Mutations in a minibinder against a Fodinibius TetR-family regulator

The starting design is a helical minibinder of 63 residues, modelled with its first and third helices against a TetR-family transcriptional regulator from Fodinibius. The target sequence may represent just one domain of that protein. All structures and outcomes here are computed rather than measured, with each effect on binding predicted from an assessment of the modelled interface.

Target sequence: MTDKNTDKRTDLLLATLNLVSNRGFHNAPMAKIAQIADVSAGTIYNYFSNKQDLVDSLYLYVKEQFTSAAFRDYDQKMAVKEGMQIIWFNMIEYKMSNQKQANFLSQCENSQIISEGVRERGLQHLQPLLELWKRGQEEGYIRDVSPYLLYAYAVYPLSFFVAVEKRDEFHLTQEMQEHSFEMVWSAISST

Starting design: SDYSGLSFKELMKLIAEAIMNEDEEEFAKLIEALIVFLIKNGGKLSKQQQAQAMDNIEDYLNQ

Predicted starting complex, target first:
Amino acid sequence: MTDKNTDKRTDLLLATLNLVSNRGFHNAPMAKIAQIADVSAGTIYNYFSNKQDLVDSLYLYVKEQFTSAAFRDYDQKMAVKEGMQIIWFNMIEYKMSNQKQANFLSQCENSQIISEGVRERGLQHLQPLLELWKRGQEEGYIRDVSPYLLYAYAVYPLSFFVAVEKRDEFHLTQEMQEHSFEMVWSAISST
Amino acid sequence: SDYSGLSFKELMKLIAEAIMNEDEEEFAKLIEALIVFLIKNGGKLSKQQQAQAMDNIEDYLNQ
């Protein structure tokens, strides 16, 4: 049996992603989202409590897809730098291949679009990275600083690379990505 | 002012049409009518209807 509620819920999420990515959160009224998903404006409320719930749900949906990609082929027993390198290259590969999703995550993380509790739940999807950083700190490879600083230097700049690629201002070659990773490692490493 | 006889469903339909037509003047008038409707009838609305009304008001305020 097909799960029609799951299918329509996903349609609403994807419609929201398309509209928010092109126009920003404040220019994405529920009536336009409903039109794109081919439902009445009132029908949205069968699936989501309000617009905030819809956007929060979309954030968690995209964040789960991103983190699943980020940890592909990662083994928690890898050397710290090796694990960081695999995760980092998986992250930029995802963001370059899914620029709409990457832009949406950036909007949510750079503003107060998503609710406070949802931001914390999104951070929990990164738990394997947080554990790698903690192990790296304990083993003396990673600076003993807040995970917010580690994120700011290692992960946050990926959004900039996506933005300049999207605008055709700069093409980040594989060689440049390798240089960028070594710059990131230099910033976060203890040595 | 001529919106005083509309049901909630009718009012939501007109708001959706104003949004889709990008008719900002009509949207503003309909939001005013929605506020009046909520003052008179808000306690009779379902939780879902209240959420829809609030989302439309917030969309107007954030444009």

On the binder's first helix, Ile19 rests against the target's Pro29, Ala31 and Lys32, and Met20 against its Lys32 and Gln35. On the third helix, Gln48, Ala51, Gln52 and Asp55 gather around the target's Tyr45. Further along, Asp59 forms a salt bridge with target Lys51, and Asn62 touches target His26. Each round mutates the best design so far, called the baseline, and is compared with it.

Round 1. Gln48→Asp is predicted to bind worse. In the baseline, this third-helix glutamine packs against the target's Tyr45 and hydrogen-bonds to both the Tyr45 backbone and target Asn46. The variant cannot be placed on the target with confidence, so its contacts are unknown. Aspartate is one carbon shorter and has no amide to donate a hydrogen bond, which may leave it unable to serve the same partners. The starting design remains the baseline.

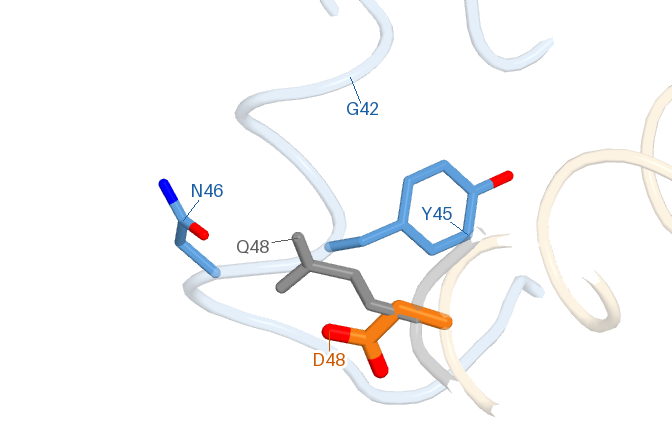
Gln48→Asp near target Gly42, Tyr45 and Asn46, with the old side chain in gray, the new one in orange and the target's residues in blue. Only one of the repeated predictions is pictured each time, with dashes for its possible hydrogen bonds; only those that persist from model to model count as bonds in the text.

Round 2. With Gln52→Phe and Asp59→Ser together, predicted affinity falls sharply. Both lie on the third helix, where Gln52 leans on the target's Tyr45, and Asp59 touches its Pro29 and pairs with its Lys51. No reliable binding arrangement emerges for the variant. Serine cannot keep the salt bridge, and a rigid phenyl ring may fit poorly beside the tyrosine, but the two effects cannot be separated. Neither mutation is kept.

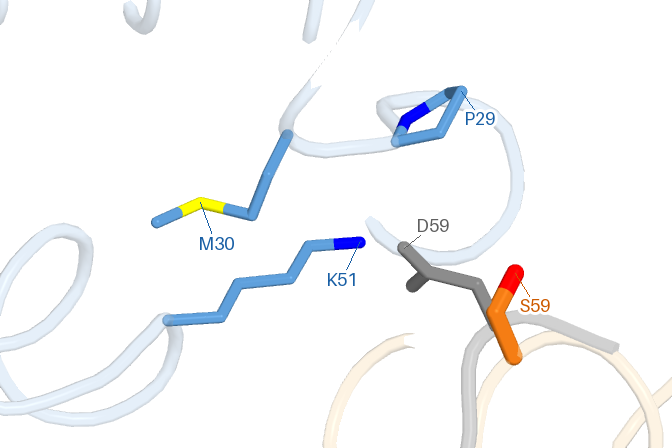
Asp59→Ser, with the variant laid onto the earlier design's pose, beside target Pro29, Met30 and Lys51.

Round 3. Asp55→Glu is predicted to bind far worse. Asp55 sits midway along the third helix's binding face, among the target's Met30, Tyr45, Asn50 and Lys51, and hydrogen-bonds to Tyr45 and to the backbone of Lys51. With glutamate, the model no longer settles on a dependable pose. The charge is unchanged, so the likely problem is geometry: an extra methylene would carry the carboxylate past the spot where both bonds can form. Aspartate stays.

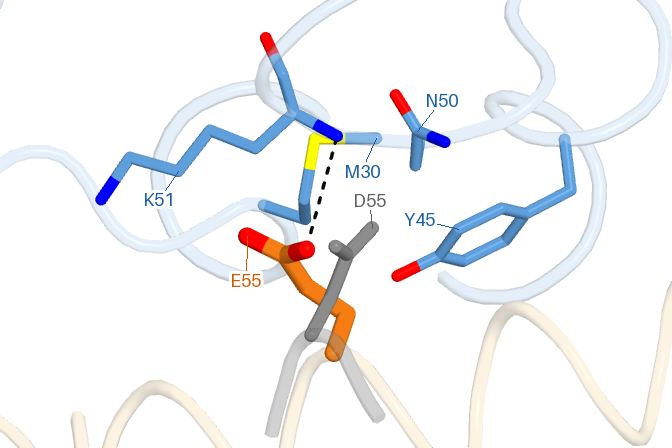
Asp55→Glu among target Met30, Tyr45, Asn50 and Lys51.

Round 4. Combining Ile19→Ala with Asp55→Gln lowers predicted affinity greatly. The binder's placement becomes uncertain, leaving no new contacts to interpret. Alanine removes most of the first-helix side chain that covers the target's Pro29, Ala31 and Lys32. Glutamine lengthens and neutralizes the residue that bonds to target Tyr45 and Lys51. Either change could be damaging, and this round cannot divide the loss between them. Both are discarded.

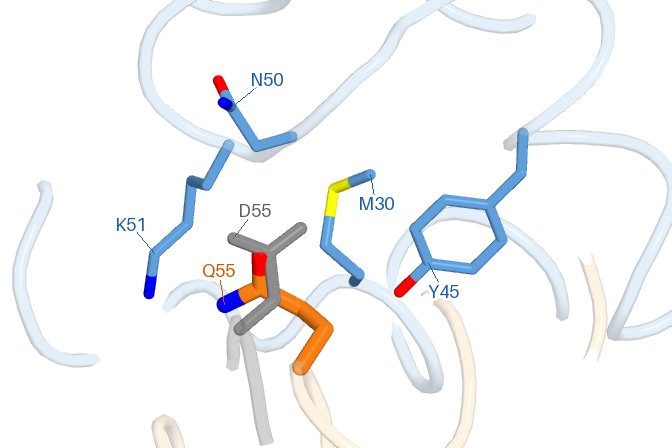
Asp55→Gln, shown with target Met30, Tyr45, Asn50 and Lys51.

Round 5. Ala16→Asp is predicted to bind better. The original alanine, one turn before Ile19 on the first helix, only grazes the target's Ala31, whereas aspartate packs against it. Binder Met20 also gains contact with Ala31, while binder Asp59 loses its contact with target Pro29. No salt bridge or hydrogen bond appears for the new carboxylate, so the benefit may come from a closer fit of the first helix around Ala31. This variant becomes the baseline.

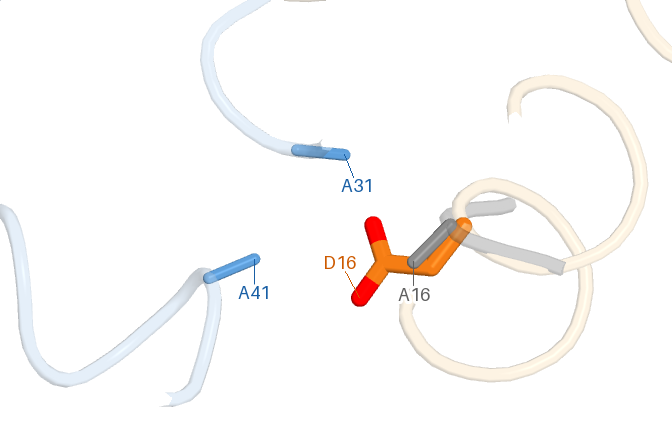
Ala16→Asp beside target Ala31 and Ala41.

Round 6. The pair Ile19→Tyr and Ala51→Leu brings a large fall in predicted affinity. In the baseline, Ile19 lies across the target's Pro29, Ala31 and Lys32, and Ala51 sits against its Tyr45. The variant has no trustworthy pose. Each mutation adds bulk where the proteins already meet, so crowding is plausible on either helix, though neither can be singled out here. The baseline is unchanged.

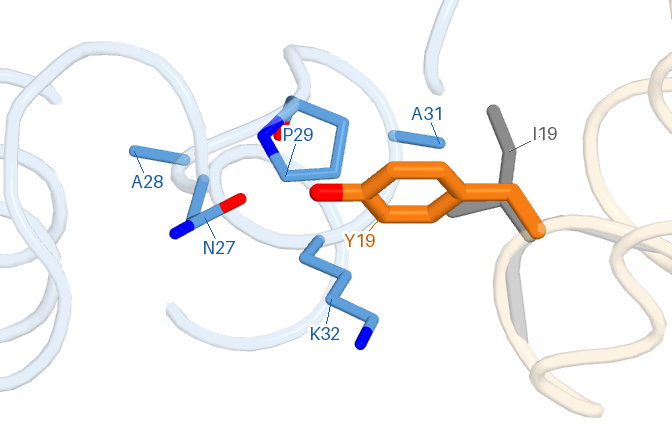
Ile19→Tyr, with the variant superimposed on the earlier design's pose, near target Asn27, Ala28, Pro29, Ala31 and Lys32.

Round 7. Met20→Glu is predicted to bind much worse. Methionine on the first helix spans the target's Ala31, Lys32 and Gln35, but glutamate retains only Gln35. Although a lysine is nearby, no salt bridge forms with it. The site appears to favor a nonpolar side chain that can lie against the alanine methyl group and the hydrocarbon stem of the lysine, where a carboxylate would be costly to shield from water. Methionine is retained.

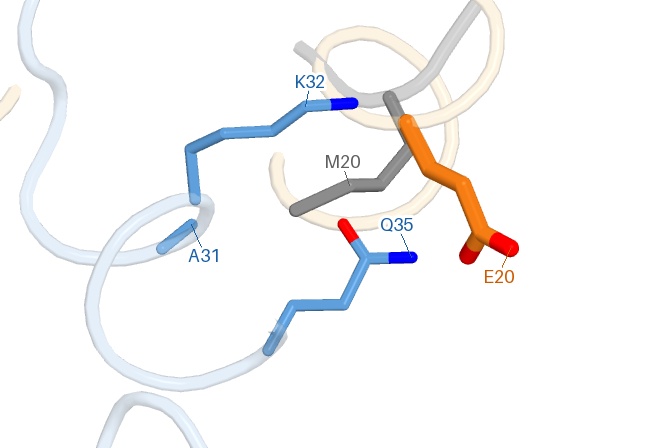
Met20→Glu next to target Ala31, Lys32 and Gln35.

Round 8. Predicted affinity falls with Ala51→Glu. The third-helix alanine packs on the target's Tyr45; glutamate gives up that contact, reaches target Ser49 and Asn50, and hydrogen-bonds to Asn50. A salt bridge also appears between binder Glu22 and target Arg23. These new polar interactions do not compensate, which suggests that the close approach to Tyr45 allowed by a small side chain is worth more. The mutation is dropped.

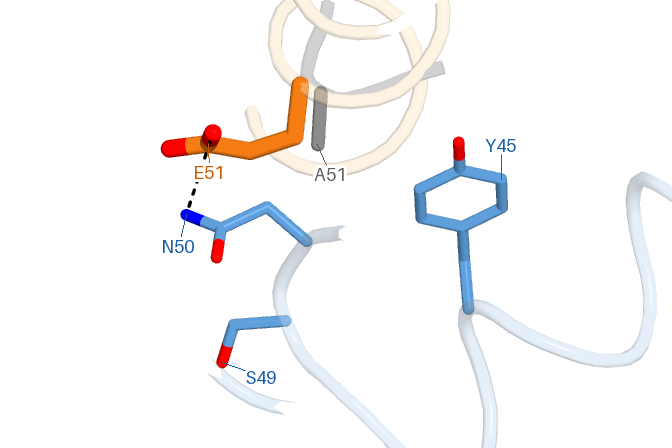
Ala51→Glu with target Tyr45, Ser49 and Asn50.

Round 9. Ile19→Tyr alone is predicted to bind far worse. The isoleucine's packing on target Pro29, Ala31 and Lys32 gives way to a complex that cannot be modelled with confidence. A long, flat phenol may be unable to occupy the space that suits a compact branched side chain. This mutation is therefore enough to produce a loss like that in round 6, and the effect of Ala51→Leu remains unknown. Ile19 stays.

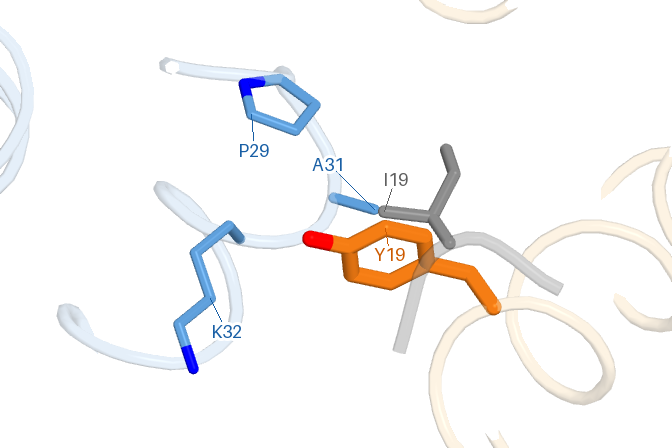
Ile19→Tyr against target Pro29, Ala31 and Lys32.

Round 10. Asp59→Ile causes a steep drop in predicted affinity. In the baseline, this aspartate near the end of the third helix forms a salt bridge with the target's Lys51, and the variant yields no well-defined pose. Isoleucine removes the negative charge and puts hydrocarbon beside the lysine's amino group. Loss of the charge pair is a likely cause, and would also fit round 2, although that variant carried another mutation. The baseline keeps Asp59.

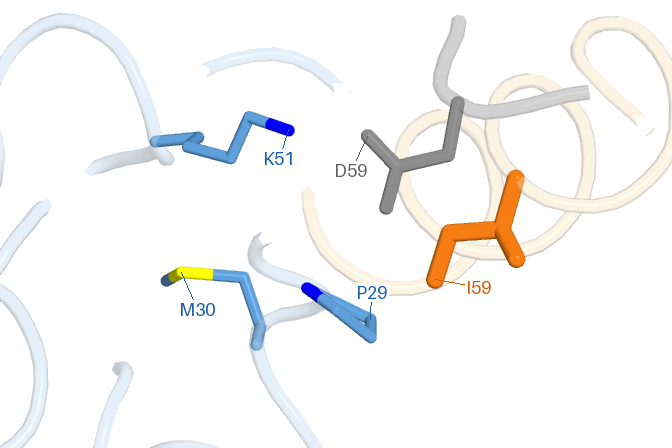
Asp59→Ile near target Pro29, Met30 and Lys51.

Round 11. Leu34→Ser together with Gln50→Leu is predicted to bind worse. Position 34 is on the binder's second helix and position 50 on its third, and neither makes lasting contact with the target before or after mutation. The contacts thus offer no explanation. Replacing leucine with serine could weaken the binder's own helix packing, but that is conjecture, and the two mutations are not tested separately. Neither is carried forward.

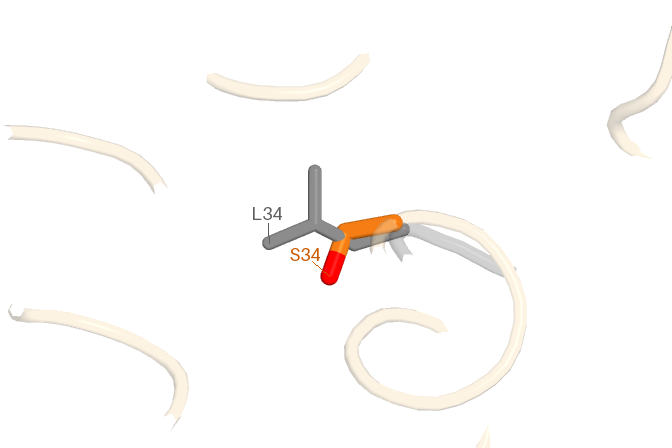
Leu34→Ser, with no target residue close enough to be drawn.

Round 12. Val36→Glu together with Ile39→Lys is predicted to bind better. Both positions are on the second helix, and neither the old nor the new residues engage the target steadily. The only contact gained is packing of binder Asp55 on target Met30, also seen in the starting design, which hardly explains the result. Glutamate and lysine generally suit helices better than β-branched residues do, and opposite charges three positions apart can pair, so the gain may arise within the binder. Neither mutation can be credited alone, and both enter the baseline.

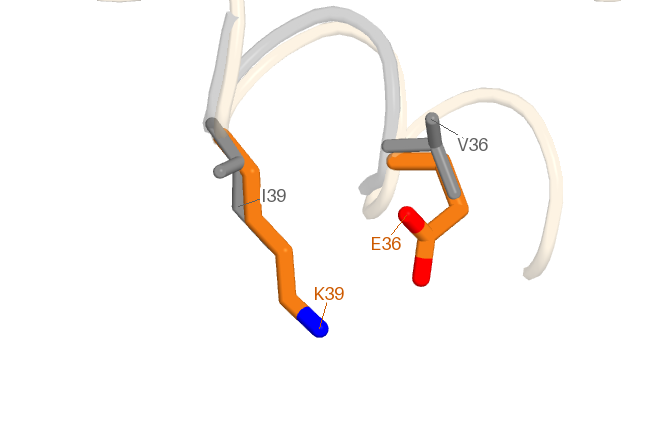
Val36→Glu and Ile39→Lys, with no target residue near enough to appear.

Round 13. Predicted affinity falls heavily with Asp55→Gly. Glycine scarcely reaches the target's Tyr45, and the aspartate's two hydrogen bonds and its packing on target Met30, Asn50 and Lys51 disappear. Other contacts along the third helix shift. Binder Gln48 trades its bond to the backbone of target Tyr45 for one to the backbone of target Gly42, binder Gln52 meets Gly42, binder Asp59 regains target Pro29, and binder Asn62 leaves target His26. Taken with round 3, this suggests that the site needs a carboxylate at just the reach of aspartate. Glycine is not adopted.

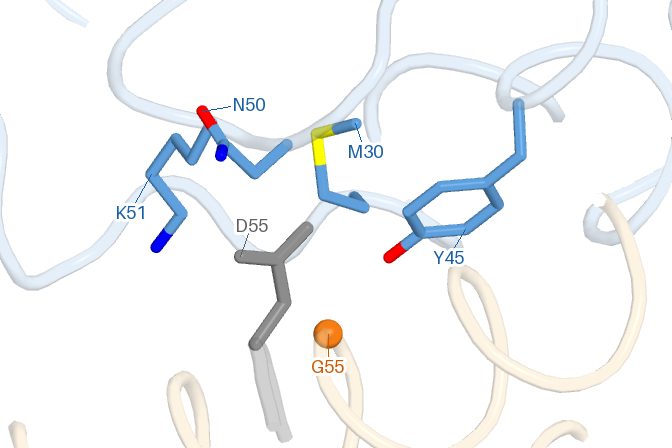
Asp55→Gly amid target Met30, Tyr45, Asn50 and Lys51.

Round 14. Met20→Leu leaves predicted affinity about the same. Leucine covers the same target residues as methionine, Ala31, Lys32 and Gln35, although binder Asp55 loses its packing on target Met30. Set against glutamate in round 7, the result suggests that this first-helix position depends on nonpolar bulk more than on methionine's sulfur or flexibility. With no clear gain, the baseline keeps Met20.

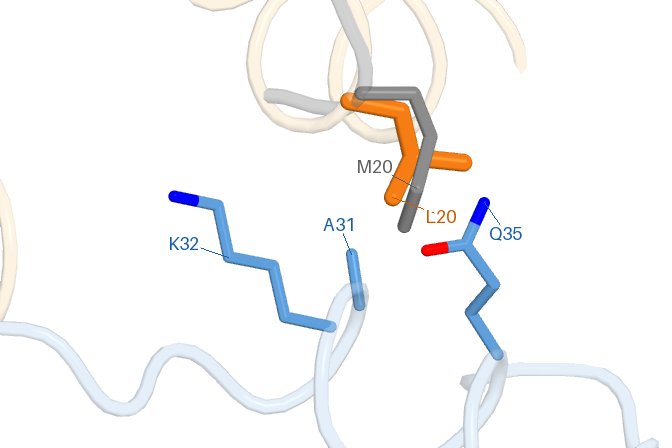
Met20→Leu alongside target Ala31, Lys32 and Gln35.

Round 15. Ala51→Val is predicted to bind far worse. Valine still packs on the target's Tyr45 and additionally touches its Asn50, so no lost contact accounts for the fall. Its branched side chain may crowd a narrow gap, and it is also less favorable in a helix than alanine. As with glutamate in round 8, a larger residue reaches more of the target yet fares worse. Ala51 is retained.

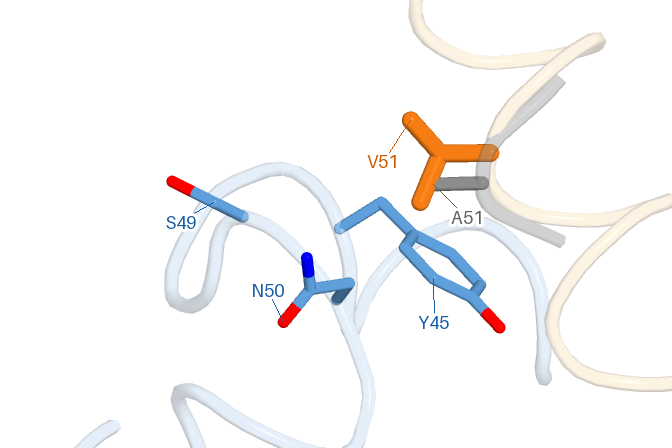
Ala51→Val close to target Tyr45, Ser49 and Asn50.

Round 16. Predicted affinity rises with Gln52→Met. Both side chains pack on the target's Tyr45 from the third helix, and the gain comes even though binder Gln48 loses its hydrogen bond to the Tyr45 backbone. Methionine has a reach similar to glutamine's but replaces the polar amide with a flexible thioether, which probably makes a better partner for the aromatic ring. The phenylalanine of round 2 came with another mutation, so it does not establish whether other nonpolar residues would serve. Met52 joins the baseline.

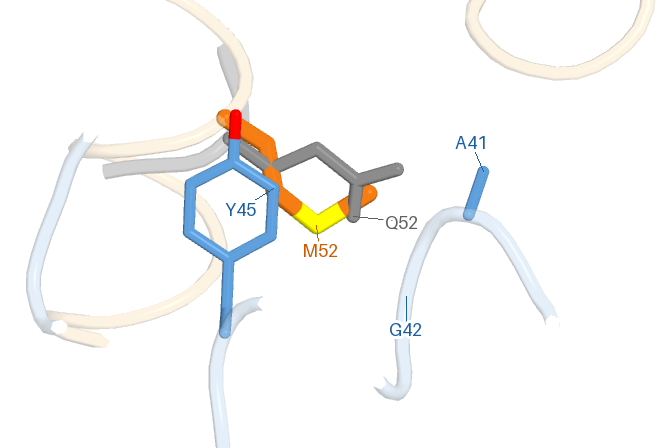
Gln52→Met beside target Ala41, Gly42 and Tyr45.

Round 17. Asn21→Glu makes little difference to predicted binding. The position follows Met20 at the end of the first helix, and neither asparagine nor glutamate holds a contact with the target. The added charge presumably faces solvent and finds no partner there. The baseline stays as it is.

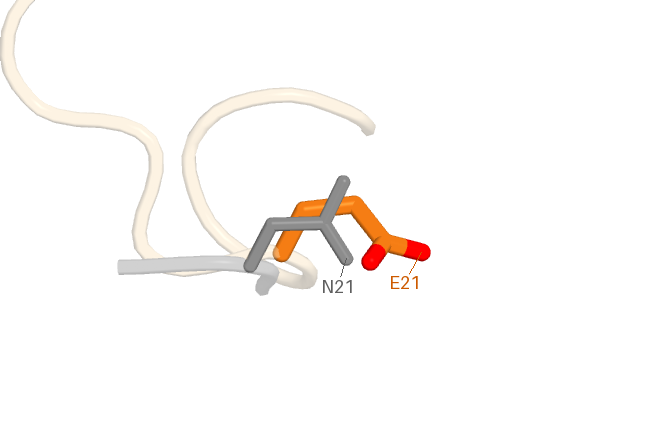
Asn21→Glu, with no target residue within drawing range.

Round 18. Phe27→Trp is predicted to bind worse. Neither ring on the second helix has a steady contact with the target, but the interface changes elsewhere. Binder Gln48 recovers its bond to the backbone of target Tyr45, and binder Asp59 gains packing on target Pro29 and a bond to the backbone of target Met30. Meanwhile, binder Glu22 loses a salt bridge with target Lys32. The larger ring may shift the binder's helices, though the contacts do not settle the cause. Phe27 is kept.

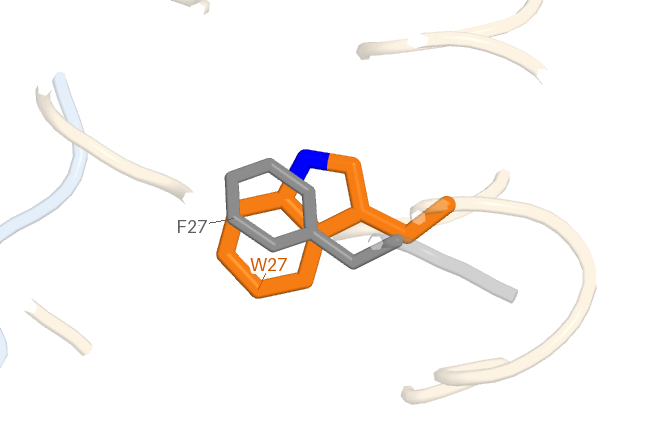
Phe27→Trp, with no target residue close enough to show.

The best design overall is the baseline set in round 16, which carries Ala16→Asp, Val36→Glu, Ile39→Lys and Gln52→Met. It is predicted to bind far better than the starting design, and its interface is modelled with confidence.

Final design: SDYSGLSFKELMKLIDEAIMNEDEEEFAKLIEALIEFLKKNGGKLSKQQQAMAMDNIEDYLNQ

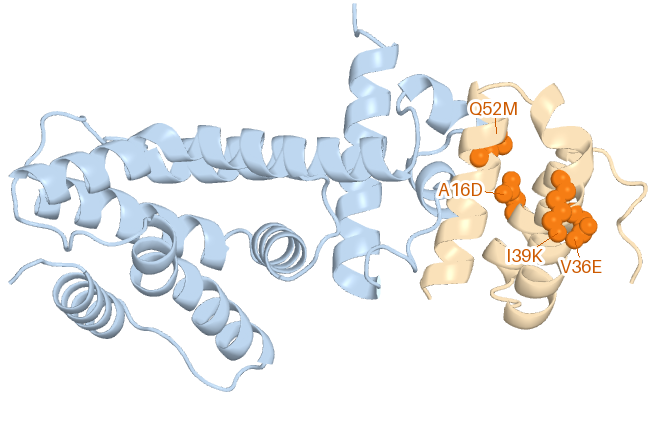
The whole final complex, with the target in pale blue, the binder in pale orange and the side chains that differ from the start as orange spheres.

Against this target, the predictions favor a binder that surrounds the target's Tyr45 and pairs with its Lys51. On the binder's third helix, that means aspartate at 55 to bond with Tyr45 and the Lys51 backbone, and aspartate at 59 for the salt bridge. Around the tyrosine, they favor a small alanine at 51, a flexible nonpolar methionine at 52, and glutamine at 48, which also bonds to target Asn46.

On the first helix, the predictions favor compact nonpolar cover for the target's Pro29, Ala31 and Lys32, supplied by isoleucine at 19 and methionine or leucine at 20. At the edges, binder Glu22 pairs with target Lys32 and binder Asn62 touches target His26, though neither is tested by mutation. Aspartate at 16 is favored, despite its Ala31 contact not persisting in the final model, as is the Glu36 and Lys39 combination away from the interface. The changes to avoid are lengthening or removing the side chain at 55, enlarging 51, and placing tyrosine at 19, glutamate at 20, aspartate at 48, isoleucine at 59 or tryptophan at 27.